User: The target is the glutaredoxin domain of Drosophila melanogaster glutaredoxin domain-containing cysteine-rich protein CG12206: NVKNYMEKDVGKVVLYTTSMGIIRDTYAKCANVKKILRTLLIKFEERDIFMSVEYQQEMRERMQDETIRVPQLFVEGQLIGDANIVERLNESGELRQLLRPYKSIA

The starting nanobody, numbered sequentially along its chain, is: EVQVVESGGGLVQPGGSLRLSCAASGFSFSTVLTIVGWYRQAPGNQHERVAIIFKDGIAGYPDSVKGRFTISRDNAKNTGYLQMNSLKSEDTAVYYCATTVRAGGRGGKIYWGQGTQVTVSS

The two are predicted to dock like this:
């Protein structure tokens, strides 16, 4: 259930994404969020829903929606949001502040 | 000791409004790492996140409540709020506040309240 997923992901930055390039807009949004996280030097776990039936089911349960929409960013087990939310947080400077504890070692 | 307590639930007619409160103690909402979320659970369903708010006021909502629900926070009072307007029977659920605190410390934590019942019924 959603509480169990949240508890298991405490301490992590998790990005659900797709490696499937045919869905152009979705793939581009995923690539942009990954670029943002990489530019900020954030350690994050990618969960590719194209390659995993388990991640697809996990997304349906966590989002309570049969339609899977990626990208979705989770921090400390809480859903932060999709590409639009992540981009807004990045532009405001809040994303850098929120994610500072998860920076990779320089 | 960290505690989170929800209040403000109740019985309301369709089209009505309620304002939920999430009072936190044992830590400060003024930290960079504090995220406040509202979740709901109807019988037979899993929890659904219905709102999230970050320290600087950026908020997110699922389509099911967008335009009807507004999350806010008062960092000085260590309190989060969920204003629920244009309520529908589908909004009937137990509503939970969840806060995430100190993500960079060992064992970053999510604190859940006990929940407050919202019933939308004629």
């Amino acid at each position: 259930n959603v509480k169990n997923y949240m508890e298991k992901d405490v301490g992590k930055v998790v990005l659900y994404t797709t490696s499937m390039g045919i869905i152009r807009d979705t793939y581009a949004k995923c690539a942009n969020v990954k670029k943002i996280l990489r530019t900020l030097l954030i350690k994050f776990e990618e969960r590719d829903i194209f390659m995993s039936v388990e991640y697809q089911q996990e997304m349906r349960e966590r989002m309570q929606d049969e339609t899977i929409r990626v990208p979705q960013l989770f921090v400390e087990g809480q859903l932060i949001g999709d590409a639009n939310i992540v981009e807004r947080l990045n532009e405001s400077g809040e994303l850098r502040q929120l994610l500072r504890p998860y920076k990779s070692i320089a | 000791e960290v505690q989170v307590v929800e209040s403000g639930g109740g019985l309301v007619q369709p089209g009505g409004s309620l304002r939920l409160s999430c009072a936190a103690s044992g830590f400060s909402f003024s930290t960079v790492l504090t995220i406040v979320g509202w979740y709901r659970q109807a019988p037979g369903n899993q929890h659904e996140r219905v709102a999230i708010i970050f320290k600087d006021g950026i908020a997110g909502y699922p389509d099911s409540v967008k335009g009807r629900f507004t999350i806010s926070r008062d960092n000085a009072k260590n309190t989060g709020y969920l204003q629920m307007n244009s309520l529908k029977s589908e909004d009937t659920a137990v509503y939970y506040c969840a806060t995430t605190v100190r993500a960079g410390g060992r064992g970053g934590k999510i604190y859940w309240g006990q929940g407050t019942q919202v019933t939308v019924s004629s």

Reply: All structures and binding effects here are computed predictions, not measurements.

User: The first round is A103K, in the binder's CDR3. What happens?

Reply: The starting design cannot be placed reliably on the target, so Ala103 has no contacts to describe. The mutation is predicted to improve binding, and this variant becomes the incumbent, the design to beat. Lys103 finds no lasting partner on the target, so its contacts do not explain the gain.

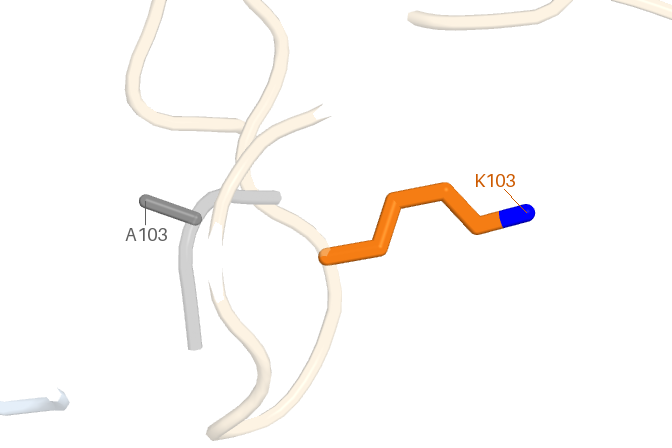
A103K is shown with the old binder laid onto the new pose, the old side chain gray and the new orange; target residues, blue in close-ups, are too distant to appear. Each close-up shows one of several predicted models, with close polar atoms joined by dashes; the text follows the consensus of the predictions, so the two can differ.

User: What about G108E, in the same loop?

Reply: The binder's Gly108 makes a backbone hydrogen bond to target Tyr102. Predicted binding is greatly reduced, and the incumbent stays. The variant has no reliable placement, so one can only infer that a charged side chain suits this spot poorly.

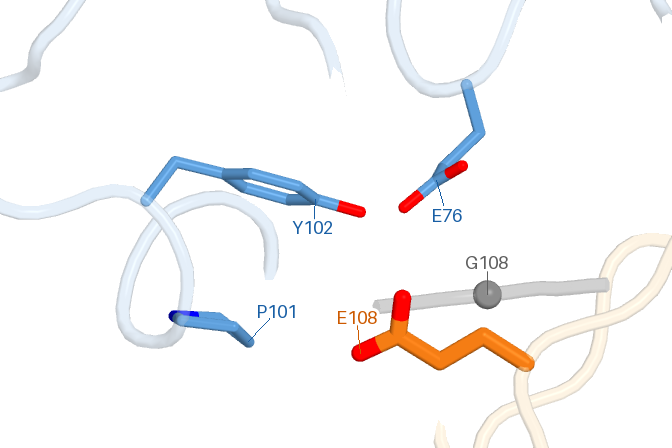
G108E is shown near target Glu76, Pro101 and Tyr102, with the variant laid onto the earlier design's pose.

User: How does K55T/I58E fare in CDR2?

Reply: The backbone of binder Lys55 hydrogen-bonds to target Glu94, while binder Ile58 rests against target Arg88 and Leu89. The pair is predicted to destabilize the complex severely and is dropped. No dependable binding geometry remains. Putting a carboxylate against a leucine could be costly, but the two effects cannot be separated.

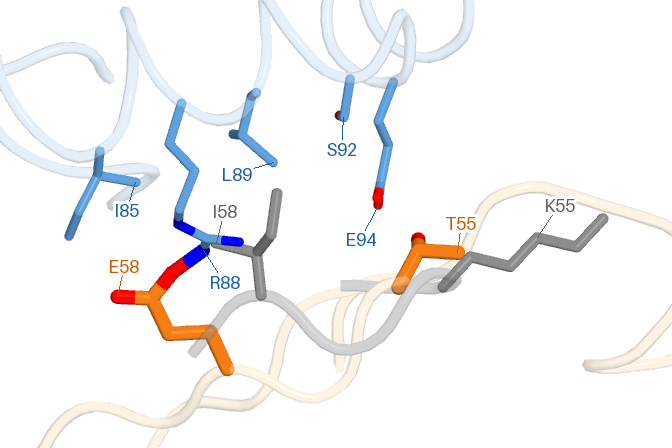
K55T/I58E is shown with target Ile85, Arg88, Leu89, Ser92 and Glu94.

User: And I52Y/F54M?

Reply: In CDR2, Ile52 grazes target Leu79 and Ile80, and Phe54 sits against target Ile80, Ile85 and Leu89. These mutations are predicted to impair binding greatly, so neither is kept. The variant's position on the target is uncertain. Losing a rigid ring from that hydrophobic patch, crowding it with a tyrosine, or both may be responsible.

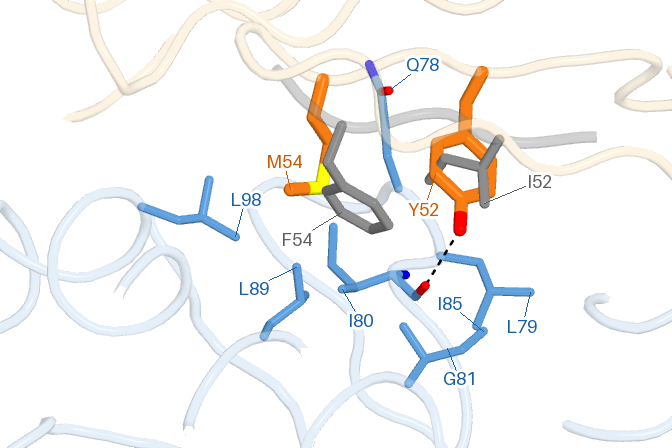
I52Y/F54M is shown among target residues including Leu79, Ile80, Ile85 and Leu89.

User: What does G60D do?

Reply: Gly60 in CDR2 only brushes target Ile85. Predicted binding is improved, and G60D joins A103K in the incumbent. Asp60 now lies against Ile85, suggesting that a short side chain fills space glycine leaves empty. Elsewhere, binder Leu33 gains contact with target Gln97, while binder Gln46 and Ile110 lose theirs with target Gln64 and Met6, respectively, so a wider adjustment may contribute.

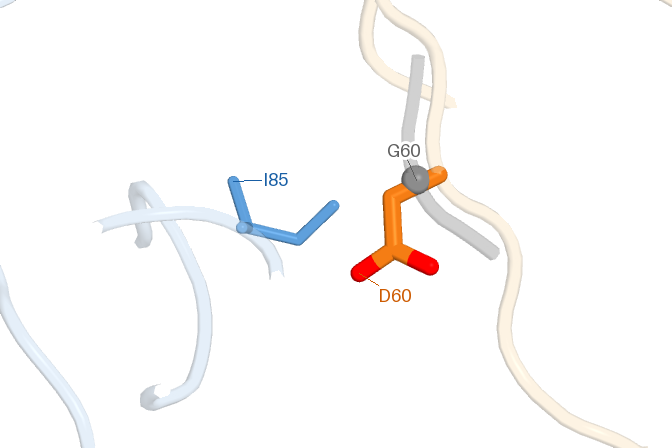
G60D is shown beside target Ile85.

User: How about its neighbor, with A59M?

Reply: The binder's Ala59 has only glancing contact with target Ile85 and Arg88. Methionine is predicted to impair binding, and alanine stays. The longer side chain engages those residues no more closely. Binder Gln46 gains a hydrogen bond to the backbone of target Val2, but binder Leu33 loses target Leu98, and binder Asp56 loses its backbone hydrogen bond to target Glu94. The cost may therefore be indirect.

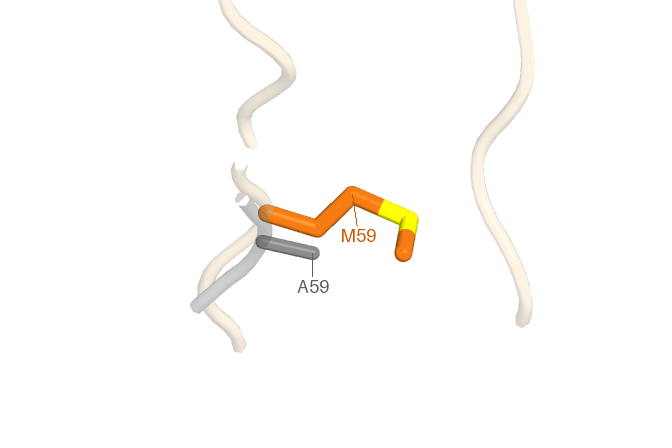
A59M is shown with no target residue near enough to draw.

User: This round pairs two loops in D56S/G108L. What is the result?

Reply: Binder Asp56 hydrogen-bonds to target Ser92 and, through its backbone, to target Glu94, but it also presses against that negatively charged glutamate. Binder Gly108 by now only skims target Glu76 and Tyr102. The pair is predicted to stabilize the complex greatly, and both mutations enter the incumbent.

Ser56 keeps the backbone bond and adds a side-chain hydrogen bond to Glu94. Leu108 nestles against target Val75, Leu98 and Tyr102, with a backbone hydrogen bond to that tyrosine. Relief of charge repulsion and new hydrophobic burial are both plausible reasons, though neither is isolated. The gain comes despite binder Arg102 now lying near the like-charged target Arg100.

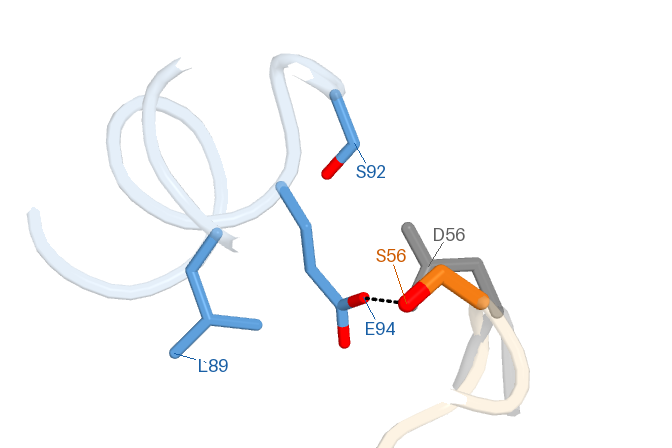
D56S is shown with target Leu89, Ser92 and Glu94.

User: What follows from D60Y?

Reply: The binder's Asp60 contacts target Ile85 and sits near another negative charge, target Asp82. With tyrosine, predicted binding is reduced, so aspartate remains. Tyr60 touches target Gly81 and Ile85, and binder Phe54 gains contact with target Glu94. Added contacts and a removed repulsion do not explain a loss; perhaps this position accommodates a short side chain better than a bulky ring.

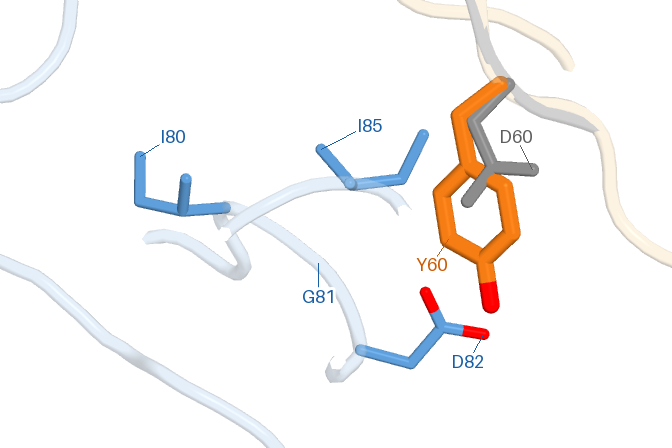
D60Y is shown with target Ile80, Gly81, Asp82 and Ile85.

User: How does L33N/F54Y compare with the incumbent?

Reply: Leu33 in CDR1 lies against target Glu94, Gln97 and Leu98, while binder Phe54 covers target Ile80, Ile85 and Leu89. The combination is predicted to destabilize the complex and is set aside. Asn33 hydrogen-bonds to Gln97 but gives up leucine's packing. Tyr54 bonds to the backbone of Ile80 and contacts Leu89, Glu94 and Leu98. The new hydrogen bonds may not repay the cost of stripping water from polar groups on a largely nonpolar surface.

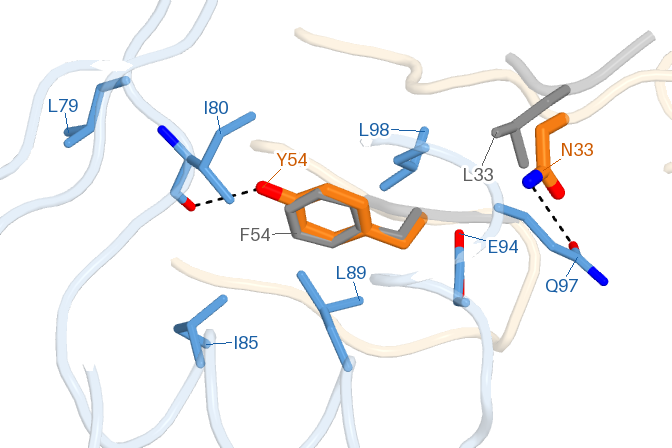
L33N/F54Y is shown with target residues including Ile80, Leu89, Glu94, Gln97 and Leu98.

User: And L33D/F54V, at the same positions?

Reply: Binder Leu33 again starts against target Glu94, Gln97 and Leu98, and binder Phe54 against target Ile80, Ile85 and Leu89. Predicted binding is sharply reduced, and the incumbent stands. Asp33 hardly reaches Gln97 and Leu98, and Val54 retains only Leu89. Binder His47 and Ile52 pick up contacts, but binder Lys55 loses its backbone bond to Glu94, and binder Leu108 loses target Val75. Lost hydrophobic coverage is a likely cause, possibly compounded by placing an acid near Glu94.

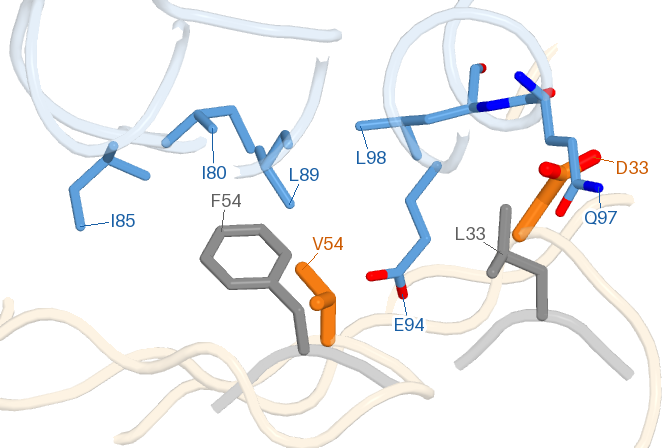
L33D/F54V is shown with target Ile80, Ile85, Leu89, Glu94, Gln97 and Leu98.

User: What happens with F54Y/R106G?

Reply: Binder Phe54 occupies the target's Ile80, Ile85 and Leu89 patch, whereas Arg106 in CDR3 merely grazes target Pro101. This pair is predicted to impair binding and is not carried forward. Tyr54 hydrogen-bonds to the Ile80 backbone and contacts target Ile80, Leu89 and Glu94, but no longer Ile85. Gly106 stays marginal, and binder Leu108 loses its packing with target Val75 and Tyr102. Either a shifted ring or a looser CDR3 could account for the decline.

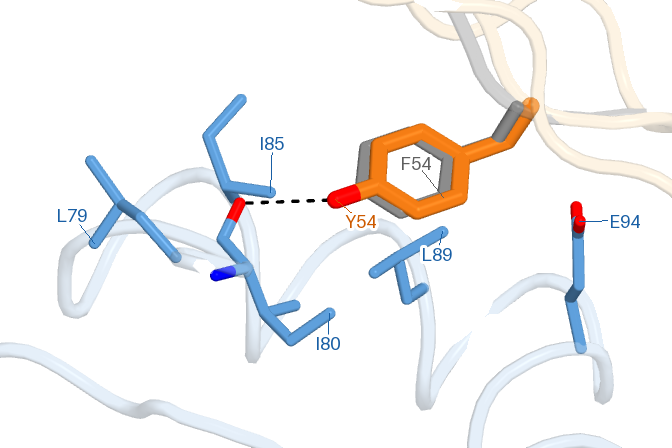
F54Y is shown with target Leu79, Ile80, Ile85, Leu89 and Glu94.

User: What about G105I?

Reply: Gly105 in CDR3 makes only faint contact with target Pro101. Predicted binding is essentially unchanged, so the incumbent keeps glycine. Ile105 touches Pro101 just as lightly, which suggests that the added hydrophobic bulk has little to bury itself against.

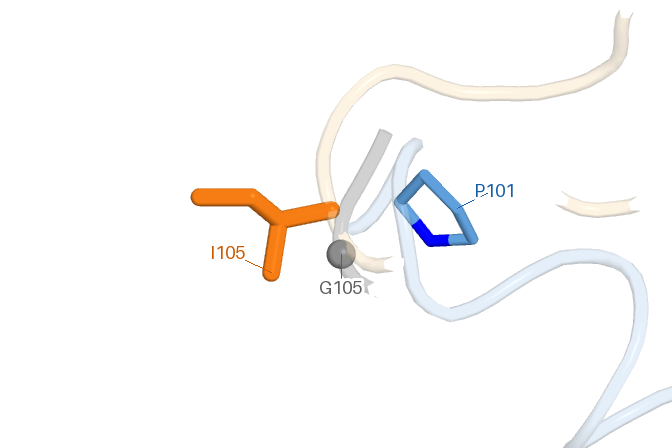
G105I is shown beside target Pro101.

User: How does I58V/R102F turn out?

Reply: Binder Ile58 leans on target Arg88 and Leu89. In CDR3, Arg102 hydrogen-bonds to the backbone of target Gln97 and lies against target Pro101, close to target Arg100. The mutations are predicted to destabilize the complex, and both are discarded. Val58 keeps the old contacts and adds target Ile85. Phe102 moves to target Leu98 and lacks the hydrogen bond, while binder Leu108 loses its hold on target Leu98 and Tyr102. Despite some new contacts elsewhere, a disturbed CDR3 is a plausible cause, though valine may contribute.

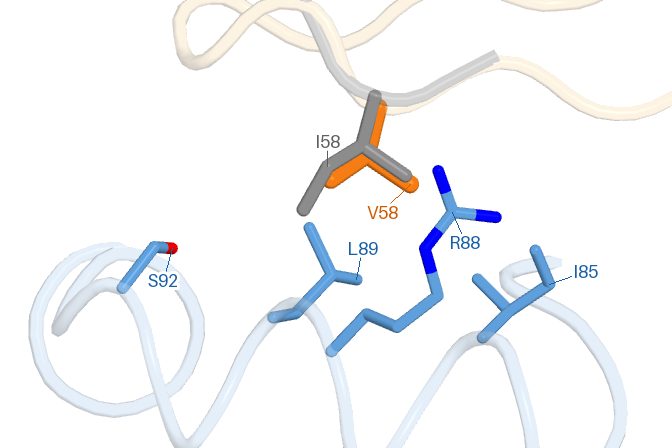
I58V is shown with target Ile85, Arg88, Leu89 and Ser92.

User: And I58L on its own?

Reply: The binder's Ile58 contacts Arg88 and Leu89 on a target helix. Leucine leaves predicted binding about the same and is not adopted. Leu58 preserves both contacts and reaches target Ile85, while binder Glu48 gains contact with target Gln64. An aliphatic side chain of the same size apparently does the same job.

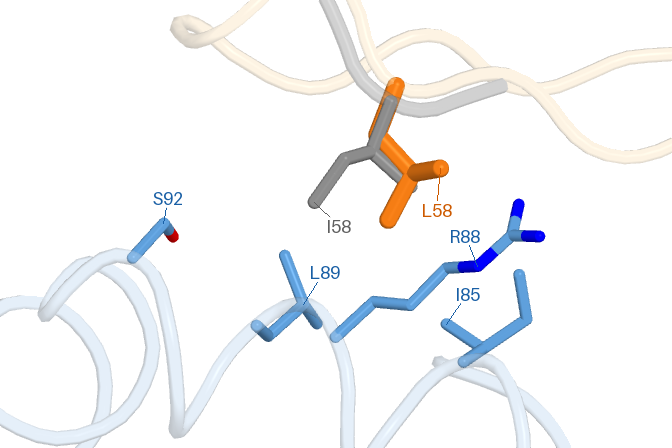
I58L is shown beside target Ile85, Arg88, Leu89 and Ser92.

User: What does the round with A59D/T100H give?

Reply: Binder Ala59 skims target Ile85 and Arg88, and Thr100 in CDR3 both touches and hydrogen-bonds to Gln78, on a target strand. There is no appreciable change in predicted binding, and the incumbent holds. Asp59 remains peripheral. His100 keeps the Gln78 contact without the hydrogen bond, and binder Leu108 loses its packing with target Tyr102. The threonine's bond seems dispensable, unless the mutations offset each other.

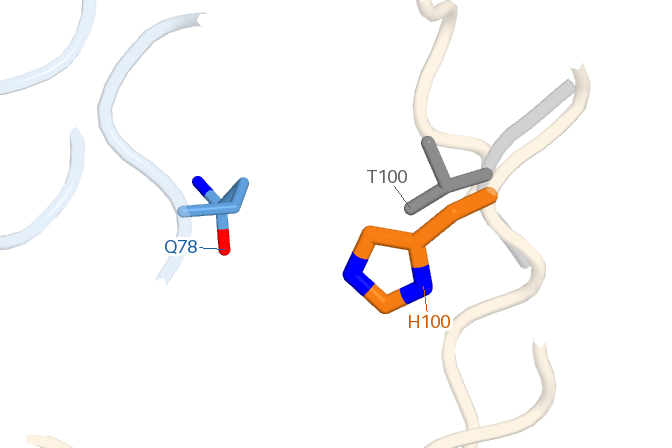
T100H is shown beside target Gln78.

User: How about F54M/R102W?

Reply: Binder Phe54 spans target Ile80, Ile85 and Leu89; binder Arg102 bonds to the target's Gln97 backbone and contacts its Pro101, near its Arg100. The pair is predicted to impair binding severely and is rejected. Met54 touches Ile80, Leu89 and target Glu94 but misses Ile85, and Trp102 keeps only Pro101. Losing the phenyl ring, the arginine's hydrogen bond, or both probably outweighs any relief of charge repulsion.

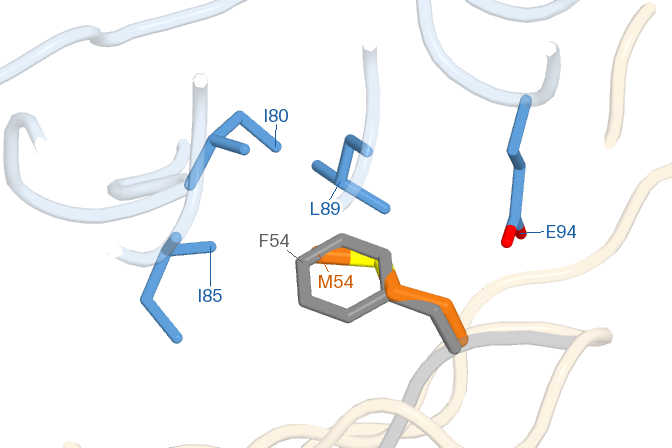
F54M is shown with target Ile80, Ile85, Leu89 and Glu94.

User: What does A59D do alone?

Reply: The binder's Ala59 is just within reach of target Ile85 and Arg88. Predicted binding is effectively unchanged, and alanine is retained. Asp59 is equally marginal and forms no salt bridge with Arg88. This suggests that T100H is also roughly neutral in the earlier pairing.

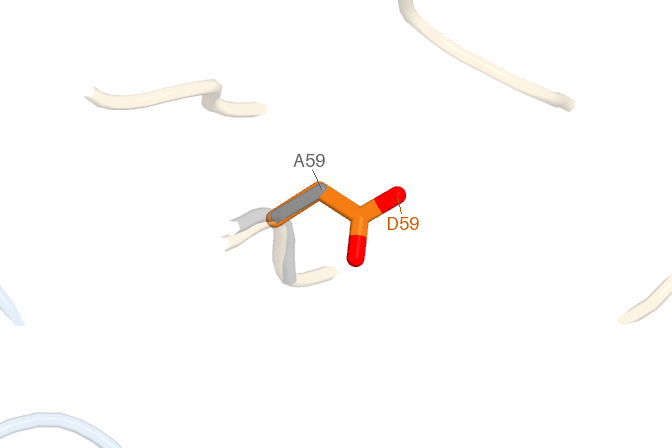
A59D is shown with no target residue close enough to appear.

User: And T100L/R106I?

Reply: Binder Thr100 rests against target Gln78 and hydrogen-bonds to it, while binder Arg106 brushes target Pro101. The complex is predicted to be about as stable as before, so the incumbent stays. Leu100 still contacts Gln78, Ile106 remains marginal, and binder Leu108 loses its packing with target Tyr102. As with histidine, contact with Gln78 appears sufficient without the hydrogen bond.

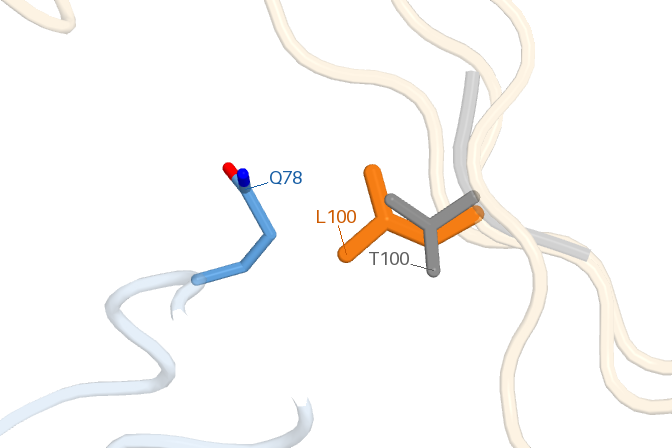
T100L is shown beside target Gln78.

User: Which design ranks best overall?

Reply: The variant carrying D56S/G60D/A103K/G108L does. Its predicted binding is greatly improved over the start, and its interface is modelled with confidence.

Its sequence is: EVQVVESGGGLVQPGGSLRLSCAASGFSFSTVLTIVGWYRQAPGNQHERVAIIFKSGIADYPDSVKGRFTISRDNAKNTGYLQMNSLKSEDTAVYYCATTVRKGGRGLKIYWGQGTQVTVSS

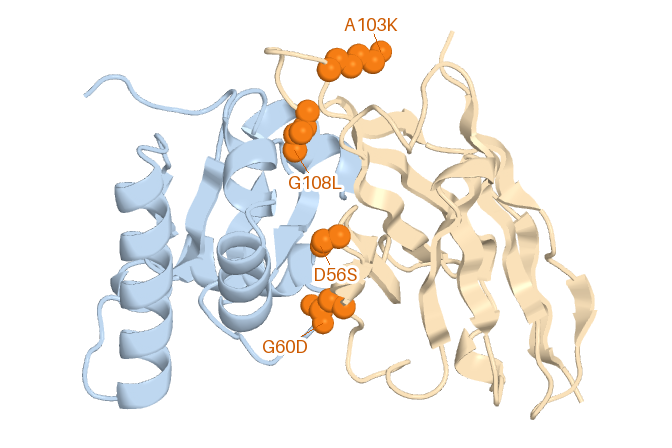
The whole final complex is shown with the target pale blue, the binder pale orange and the side chains that differ from the start as orange spheres.

User: What does this target want from a binder?

Reply: The predictions favor hydrophobic coverage of the target's Ile80, Ile85, Leu89 and Leu98. On the binder, that means phenylalanine at 54, isoleucine or leucine at 58, and leucine at 33 and 108, with Leu108 also reaching target Val75 and Tyr102. Every variant replacing Phe54, Leu33 or Arg102 has reduced predicted binding, although each carries a second mutation.

Around that core, the favored binder has a small, neutral serine at 56, which joins the Lys55 backbone in hydrogen-bonding to target Glu94. It also has the short Asp60 against target Ile85, and Arg102 bonded to the backbone of target Gln97. Binder Lys103 is preferred to alanine for no visible structural reason. The binder's Ile35, His47, Arg49, Ile110 and Trp112 supply further modelled contacts, but their preferences are untested.

There is latitude at binder positions 100 and 105, and for isoleucine at 106, while position 59 accepts aspartate better than methionine. The predictions argue against glutamate at 108 and tyrosine at 60. Less directly, the paired mutations argue against acids at 56 or 58, polar residues at 33, aromatics at 102, and smaller, more flexible or more polar replacements for Phe54.